Designing a nanobody against Trypanosoma acylphosphatase

The target is acylphosphatase from Trypanosoma: MSQQGSEETRTSSSALQKKSNMIVRCHAFVRGRVQGVFYRKYAHKTAEELGLRGWVQNLPDGRVEWVAEGTRENIDSFVKWCHGGSPKARVEGVDVTTVAEGIKYSFERFEIRR

The starting binder is a nanobody, numbered sequentially along its chain: QVQLVESGGGSVQAGGSLRLSCAASGSLSRFNAMGWYRQAPGKQRELVAAILSNGIAFYADFVKGRFTISRDNAKNTVYLQMNSLKPEDTAVYYCKANDVIRGPSISFEDYWGQGTQVTVSS

The two are predicted to dock like this:
Amino acid sequence: MSQQGSEETRTSSSALQKKSNMIVRCHAFVRGRVQGVFYRKYAHKTAEELGLRGWVQNLPDGRVEWVAEGTRENIDSFVKWCHGGSPKARVEGVDVTTVAEGIKYSFERFEIRR
Amino acid sequence: QVQLVESGGGSVQAGGSLRLSCAASGSLSRFNAMGWYRQAPGKQRELVAAILSNGIAFYADFVKGRFTISRDNAKNTVYLQMNSLKPEDTAVYYCKANDVIRGPSISFEDYWGQGTQVTVSS
């Protein structure tokens, strides 16, 4: 009982510092009126401003799918942006399916895929 | 054509504060994003902070917690409040706006201000 905090606290503090500087990969799907409203073009420009790498594409079922790699903070900002989307978009939800931490970049830039 | 005018740079001692302003021609709502970049001698220009048209702000890791970006739509101005300044913050700070160009499709154009010097002495 009395020893539960010390080593975990040190580990947590070190993990927190590493976490703030590490690269994560996030995979997500966007639901709503998100096609035909330039969602992908705005997502592409926003990801570039955040220094993210990855891709975005339209799916046949009407959703937008994306993968993004970057710092946890910039990924979180991108997810927040995705809930609003492009000016004409009407986003009903953003479904994050996986988050991989401590990865190396797999992409050189952020691209729109067909 | 978009014009961006920065002001508020200058010299301060470490631990001090400065507030940068960037006045834009026209309404801020025309821009997808506005923000601040900096370039120290011998380094590449790097993002400091940006604010999207919907108000979402984001920051480079090195400045989070010390700087705050904000917008005043009535004045068509974006601000960068810089607190707890360090000598390594010494750089030329540039305002950037990401204008949306509409046509058969859309595209984006980046506009840059002339830069304002920030110098932080120890």

None of these binders has been made or tested, so every structure and effect on binding is a prediction.

What happens with p.Ser105Trp, which replaces a serine in the binder's CDR3 loop that hydrogen-bonds to target Lys41?

Prediction: The variant underperforms the starting design in silico. The model cannot place it reliably; losing the hydroxyl and adding a bulky ring may both hurt.

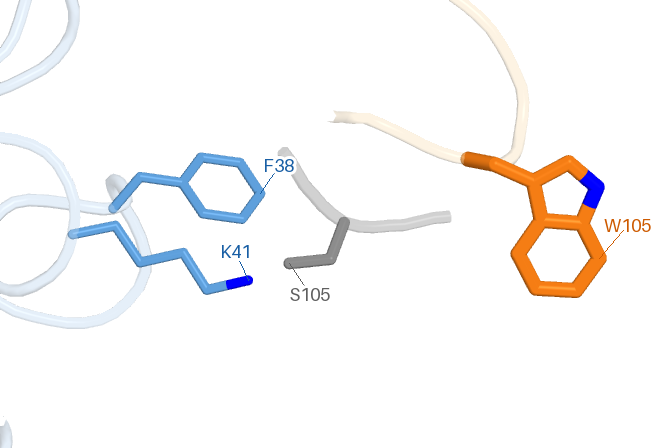
The p.Ser105Trp substitution overlaid on the earlier pose, with the old side chain gray, the new one orange, and target Phe38 and Lys41 blue. These views use one predicted model apiece and draw its polar contacts as dashes; the description keeps to bonds found in a majority of the models.

How does the starting design respond to p.Asn32Tyr with p.Asp99Asn? In CDR1, Asn32 rests against target Tyr42, while Asp99 in CDR3 has no lasting contact.

Prediction: This variant is predicted to bind better and becomes the best design so far, carrying both substitutions forward. Tyr32 lies against target Tyr42 and Lys45 and hydrogen-bonds to target Thr46 and Trp81, while Asn99 stays unengaged. Binder Asn98 gains a hydrogen bond to target Glu49, and binder Phe108 loses target Lys41. A ring tipped with a hydroxyl plausibly suits this partly aromatic, partly polar patch, though this pair alone cannot assign credit.

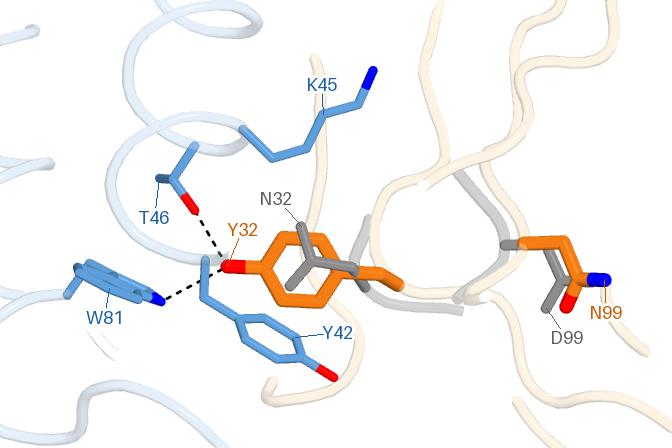
The p.Asn32Tyr and p.Asp99Asn substitutions, with target Tyr42, Lys45, Thr46 and Trp81.

What about p.Ala57Val with p.Phe108Glu? Ala57 in CDR2 grazes target Ser77, and Phe108 in CDR3 leans on target Tyr42 and Lys45.

Prediction: By the model, binding is far less likely, and no dependable arrangement emerges. Glutamate may be a poor replacement for an aromatic surface, even near a lysine, but the valine could also contribute.

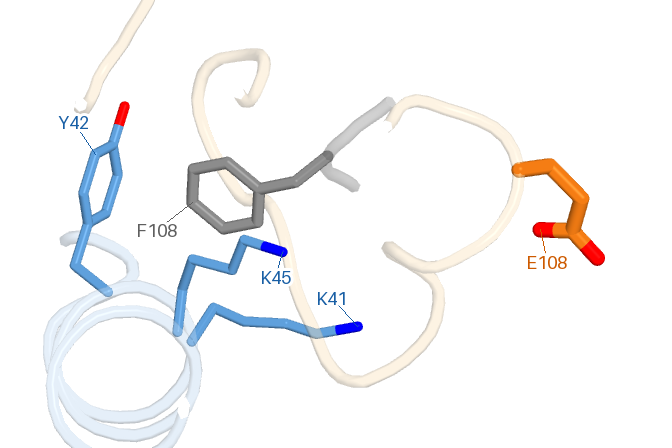
The p.Phe108Glu substitution on the earlier pose, beside target Lys41, Tyr42 and Lys45.

Suppose the same ring changes through p.Phe108Asn, together with p.Asp110Tyr? In CDR3, Asp110 forms a salt bridge with target Lys45 but sits near the like-charged target Glu49.

Prediction: The pair is predicted to impair binding severely. The new contacts are uncertain, but removing both a ring and a complementary charge from around target Lys45 is a likely cause.

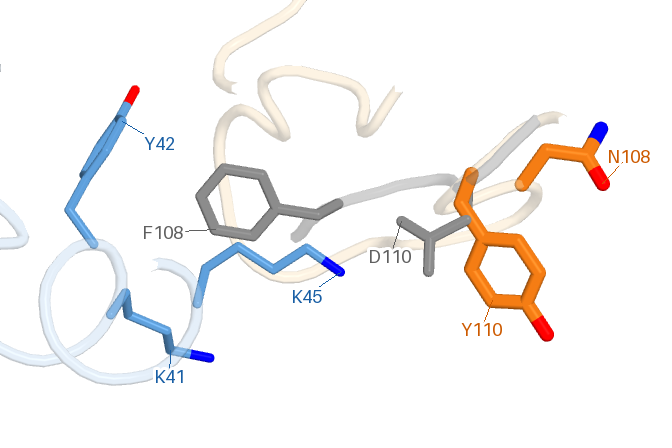
The p.Phe108Asn and p.Asp110Tyr substitutions on the earlier pose, with target Lys41, Tyr42 and Lys45.

What follows from p.Phe58Val with p.Asp110Ala? Phe58 in CDR2 touches target Leu50 and Ser77, and Asp110 supplies that salt bridge.

Prediction: This variant greatly underperforms the best design so far in silico. Val58 retains only target Leu50, Ala110 has no stable partner, and binder Tyr32 loses its hydrogen bond to target Trp81. Reduced packing and the missing charge pair could both matter.

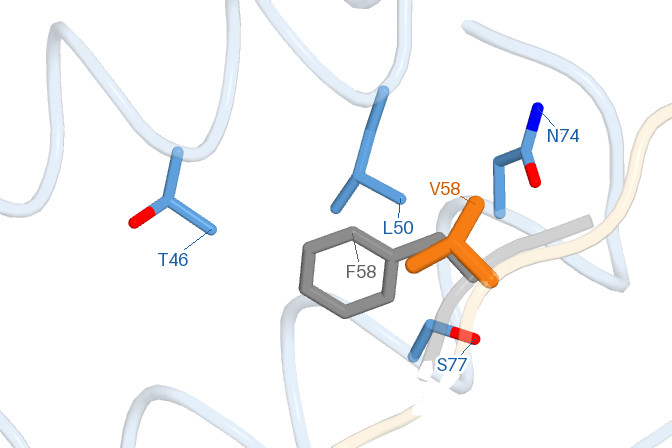
The p.Phe58Val substitution among target Thr46, Leu50, Asn74 and Ser77.

Does p.Tyr59Leu matter, at a CDR2 position that brushes target Glu73 and Asn74?

Prediction: Modelled binding is about the same, and the substitution is not kept. Leu59 still grazes target Glu73, while binder Ile56 loses contact with target Trp81. The position seems too peripheral to count for much.

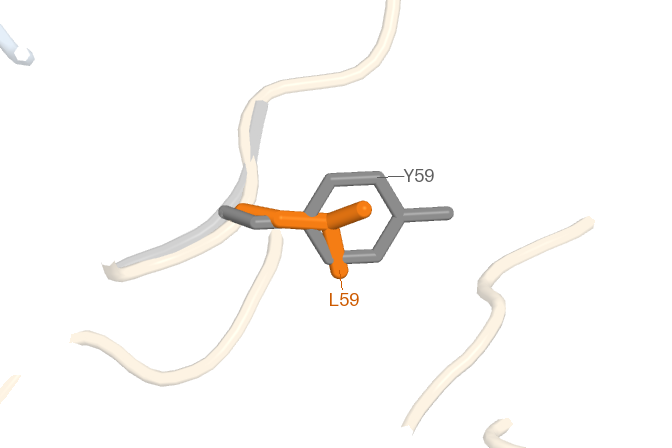
The p.Tyr59Leu substitution, with the old binder laid onto the new pose and no target residue near enough to draw.

How about p.Ile56Leu with p.Lys96Tyr? Ile56 in CDR2 sits against target Lys80 and Trp81; Lys96 in CDR3 forms a salt bridge with target Glu49, near the positive target Lys45.

Prediction: The variant is predicted to bind far worse, and its placement is unresolved. Losing the salt bridge may be responsible, although leucine's different branching cannot be excluded.

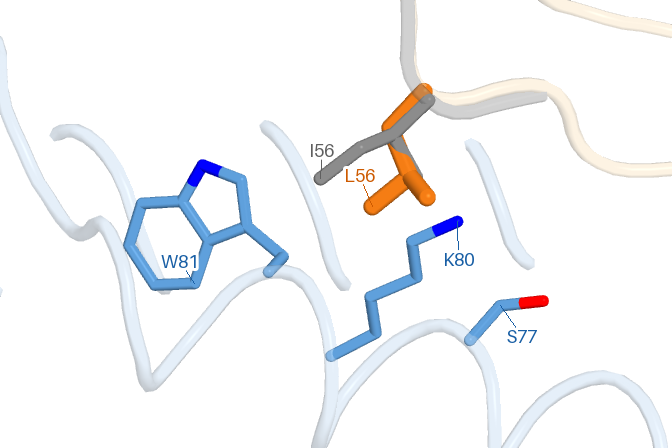
The p.Ile56Leu substitution on the earlier pose, near target Ser77, Lys80 and Trp81.

What do p.Ala33Phe and p.Leu52Ile do together? Ala33 in CDR1 just reaches target Glu49, and Leu52 in CDR2 contacts target Trp81.

Prediction: The variant roughly matches the best design so far in silico, and neither substitution is retained. Phe33 settles against target Glu49 and Ile52 keeps target Trp81, which binder Ile56 loses. Small gains and losses may cancel.

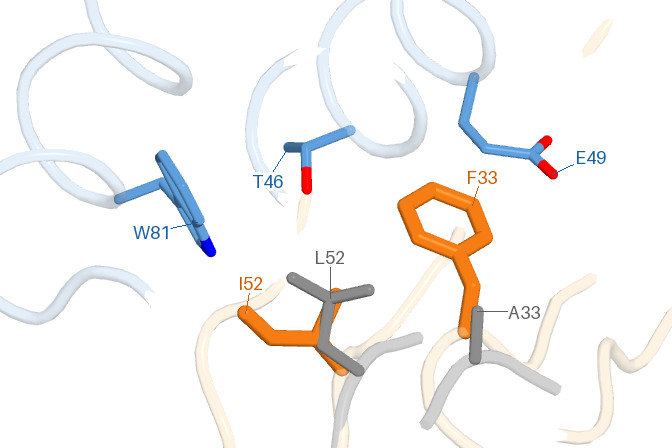
The p.Leu52Ile and p.Ala33Phe substitutions, with target Thr46, Glu49 and Trp81.

And p.Phe108Tyr alone, which adds a hydroxyl to the ring lying against target Tyr42 and Lys45?

Prediction: The model makes binding far less likely and finds no trustworthy pose. Aromatic character is apparently not enough. Every replacement tried here adds polarity, suggesting a site that prefers a snug, nonpolar ring.

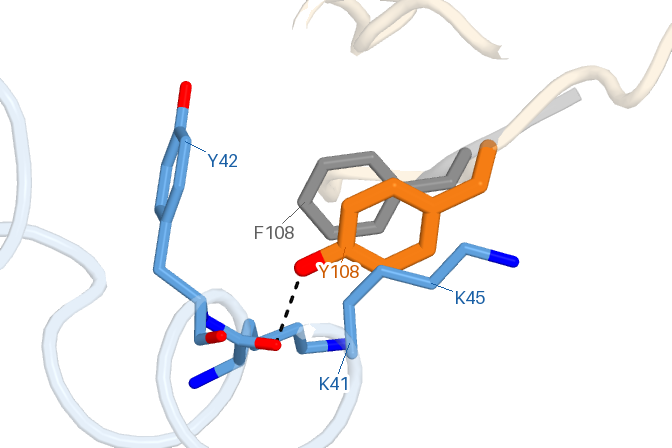
The p.Phe108Tyr substitution beside target Lys41, Tyr42 and Lys45.

What if p.Phe58Leu puts an aliphatic side chain where the ring meets target Leu50 and Ser77?

Prediction: It is predicted to bind worse. Leu58 keeps target Ser77 but loses Leu50, and binder Asn98 no longer rests on target Lys45. Leucine may lack the reach this position needs.

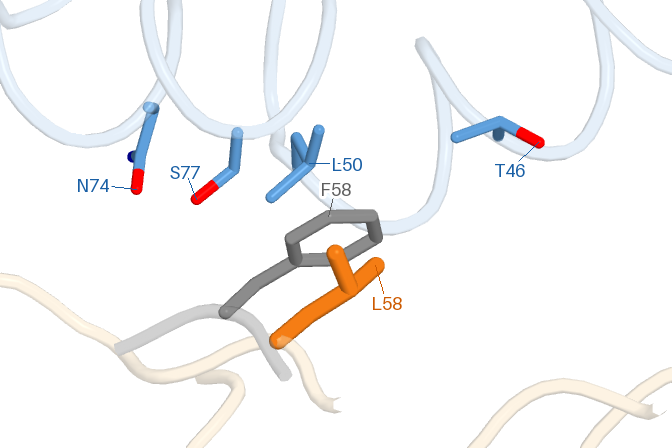
The p.Phe58Leu substitution among target Thr46, Leu50, Asn74 and Ser77.

Where does p.Leu52Asn with p.Asn98His lead? Leu52 touches target Trp81, while Asn98 in CDR3 contacts target Lys45 and hydrogen-bonds to target Glu49.

Prediction: The variant underperforms by a wide margin in silico, with no reliable contacts to inspect. Asparagine may sacrifice hydrophobic packing, histidine may crowd its neighbours, or both.

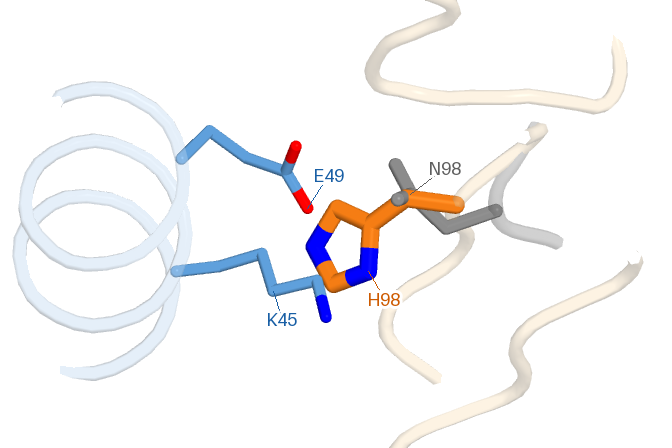
The p.Asn98His substitution on the earlier pose, with target Lys45 and Glu49.

How does p.Phe58Tyr fare, adding a hydroxyl to the ring beside target Leu50 and Ser77?

Prediction: It is predicted to impair binding. Tyr58 keeps those contacts, but the pose shifts, and binder Leu52 and Ile56 both come away from target Trp81. Accommodating the hydroxyl may cost packing elsewhere in CDR2.

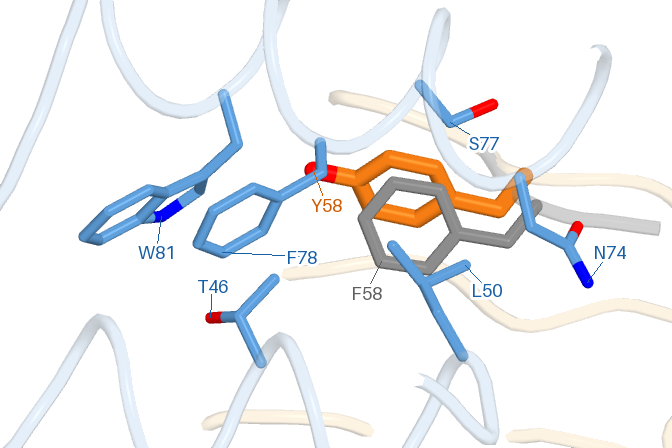
The p.Phe58Tyr substitution with target Thr46, Leu50, Asn74, Ser77, Phe78 and Trp81.

What happens when p.Tyr32Asn restores the original residue? Tyr32 touches target Tyr42 and Lys45 and hydrogen-bonds to target Thr46 and Trp81.

Prediction: The variant is predicted to bind far worse and cannot be positioned with confidence. Asparagine is probably too short to span the patch. Because binder Asn99 remains, this points to the tyrosine as the source of the earlier gain.

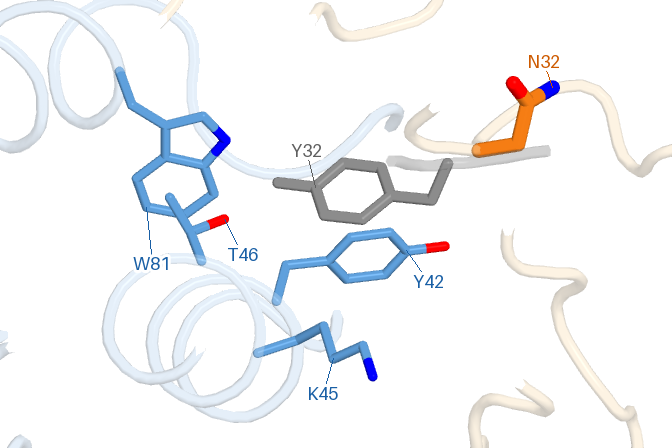
The p.Tyr32Asn substitution facing target Tyr42, Lys45, Thr46 and Trp81.

What of p.Phe58Lys, which trades the ring against target Leu50 and Ser77 for a flexible, charged chain?

Prediction: It outperforms the best design so far in silico and takes its place. Lys58 lies along target Leu50 and Asn74 and hydrogen-bonds to the backbone of that leucine. Binder Tyr37 loses its hydrogen bond to target Glu49 and binder Leu52 leaves target Trp81, but binder Asp61 is no longer close to the like-charged target Glu73. Lysine probably fits because its hydrocarbon stem preserves packing while its amine reaches a carbonyl at the end of a helix.

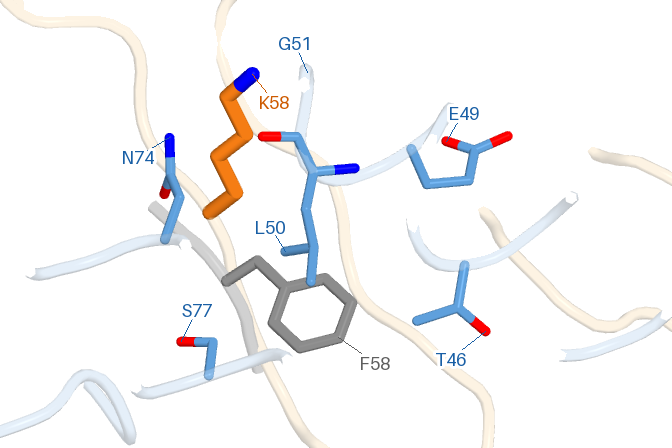
The p.Phe58Lys substitution with target Thr46, Glu49, Leu50, Gly51, Asn74 and Ser77.

On this new background, what does p.Ile106Phe do? Ile106 in CDR3 nestles against target Phe38, Lys41 and Tyr42.

Prediction: Binding is less likely, by the model. Phe106 contacts target Phe38 and Lys41 but loses Tyr42. The flat ring may fit less well than a compact, branched side chain.

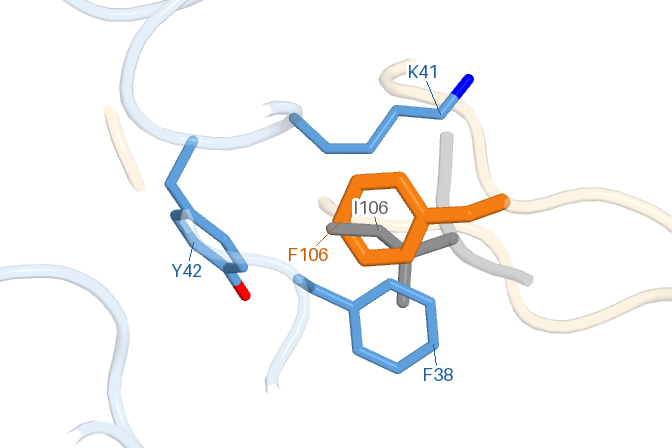
The p.Ile106Phe substitution beside target Phe38, Lys41 and Tyr42.

What if p.Arg102Pro accompanies p.Ile106Phe? Arg102 in CDR3 only skims target Tyr42, part of the patch that Ile106 occupies.

Prediction: The pair underperforms in silico and is not kept. Pro102 makes no persistent contact, while Phe106 touches target Phe38, Lys41 and Tyr42 and has a backbone hydrogen bond to that lysine. These contacts do not explain the decline, and they caution against blaming the previous result solely on losing target Tyr42.

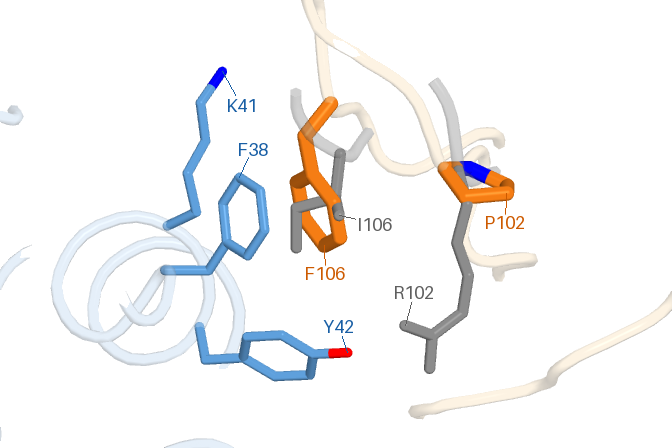
The p.Ile106Phe and p.Arg102Pro substitutions, with target Phe38, Lys41 and Tyr42.

The best design overall carries p.Asn32Tyr, p.Phe58Lys and p.Asp99Asn: QVQLVESGGGSVQAGGSLRLSCAASGSLSRFYAMGWYRQAPGKQRELVAAILSNGIAKYADFVKGRFTISRDNAKNTVYLQMNSLKPEDTAVYYCKANNVIRGPSISFEDYWGQGTQVTVSS

It is predicted to bind far better than the starting design, with moderate confidence in the modelled interface.

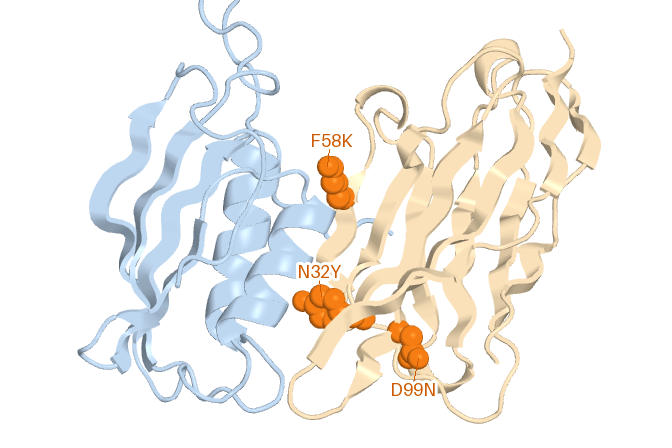
The final complex, with the target pale blue, the binder pale orange and side chains that differ from the start as orange spheres.

What, then, does this target want? The predictions favor a binder that covers the helical face bearing target Lys41, Tyr42, Lys45, Thr46 and Glu49 and reaches across to target Trp81. On the binder, the clearest preferences are tyrosine at 32 for packing and hydrogen bonding, phenylalanine at 108, and lysine at 58 to reach the backbone of target Leu50. Isoleucine is favored over phenylalanine at 106, and serine over tryptophan at 105.

The predictions also favor keeping the binder's hydrophobic Leu52 and Ile56, hydrogen-bonding Asn98, and charged Lys96 and Asp110. That evidence comes only from paired substitutions, however, and neither Leu52 nor Lys96 is among the final design's main contacts. Positions 33 and 59 appear tolerant, as does isoleucine at 52. By the model, the things to avoid are polarity at 108, large rings at 105 and 106, a return to asparagine at 32, and leucine or tyrosine at 58.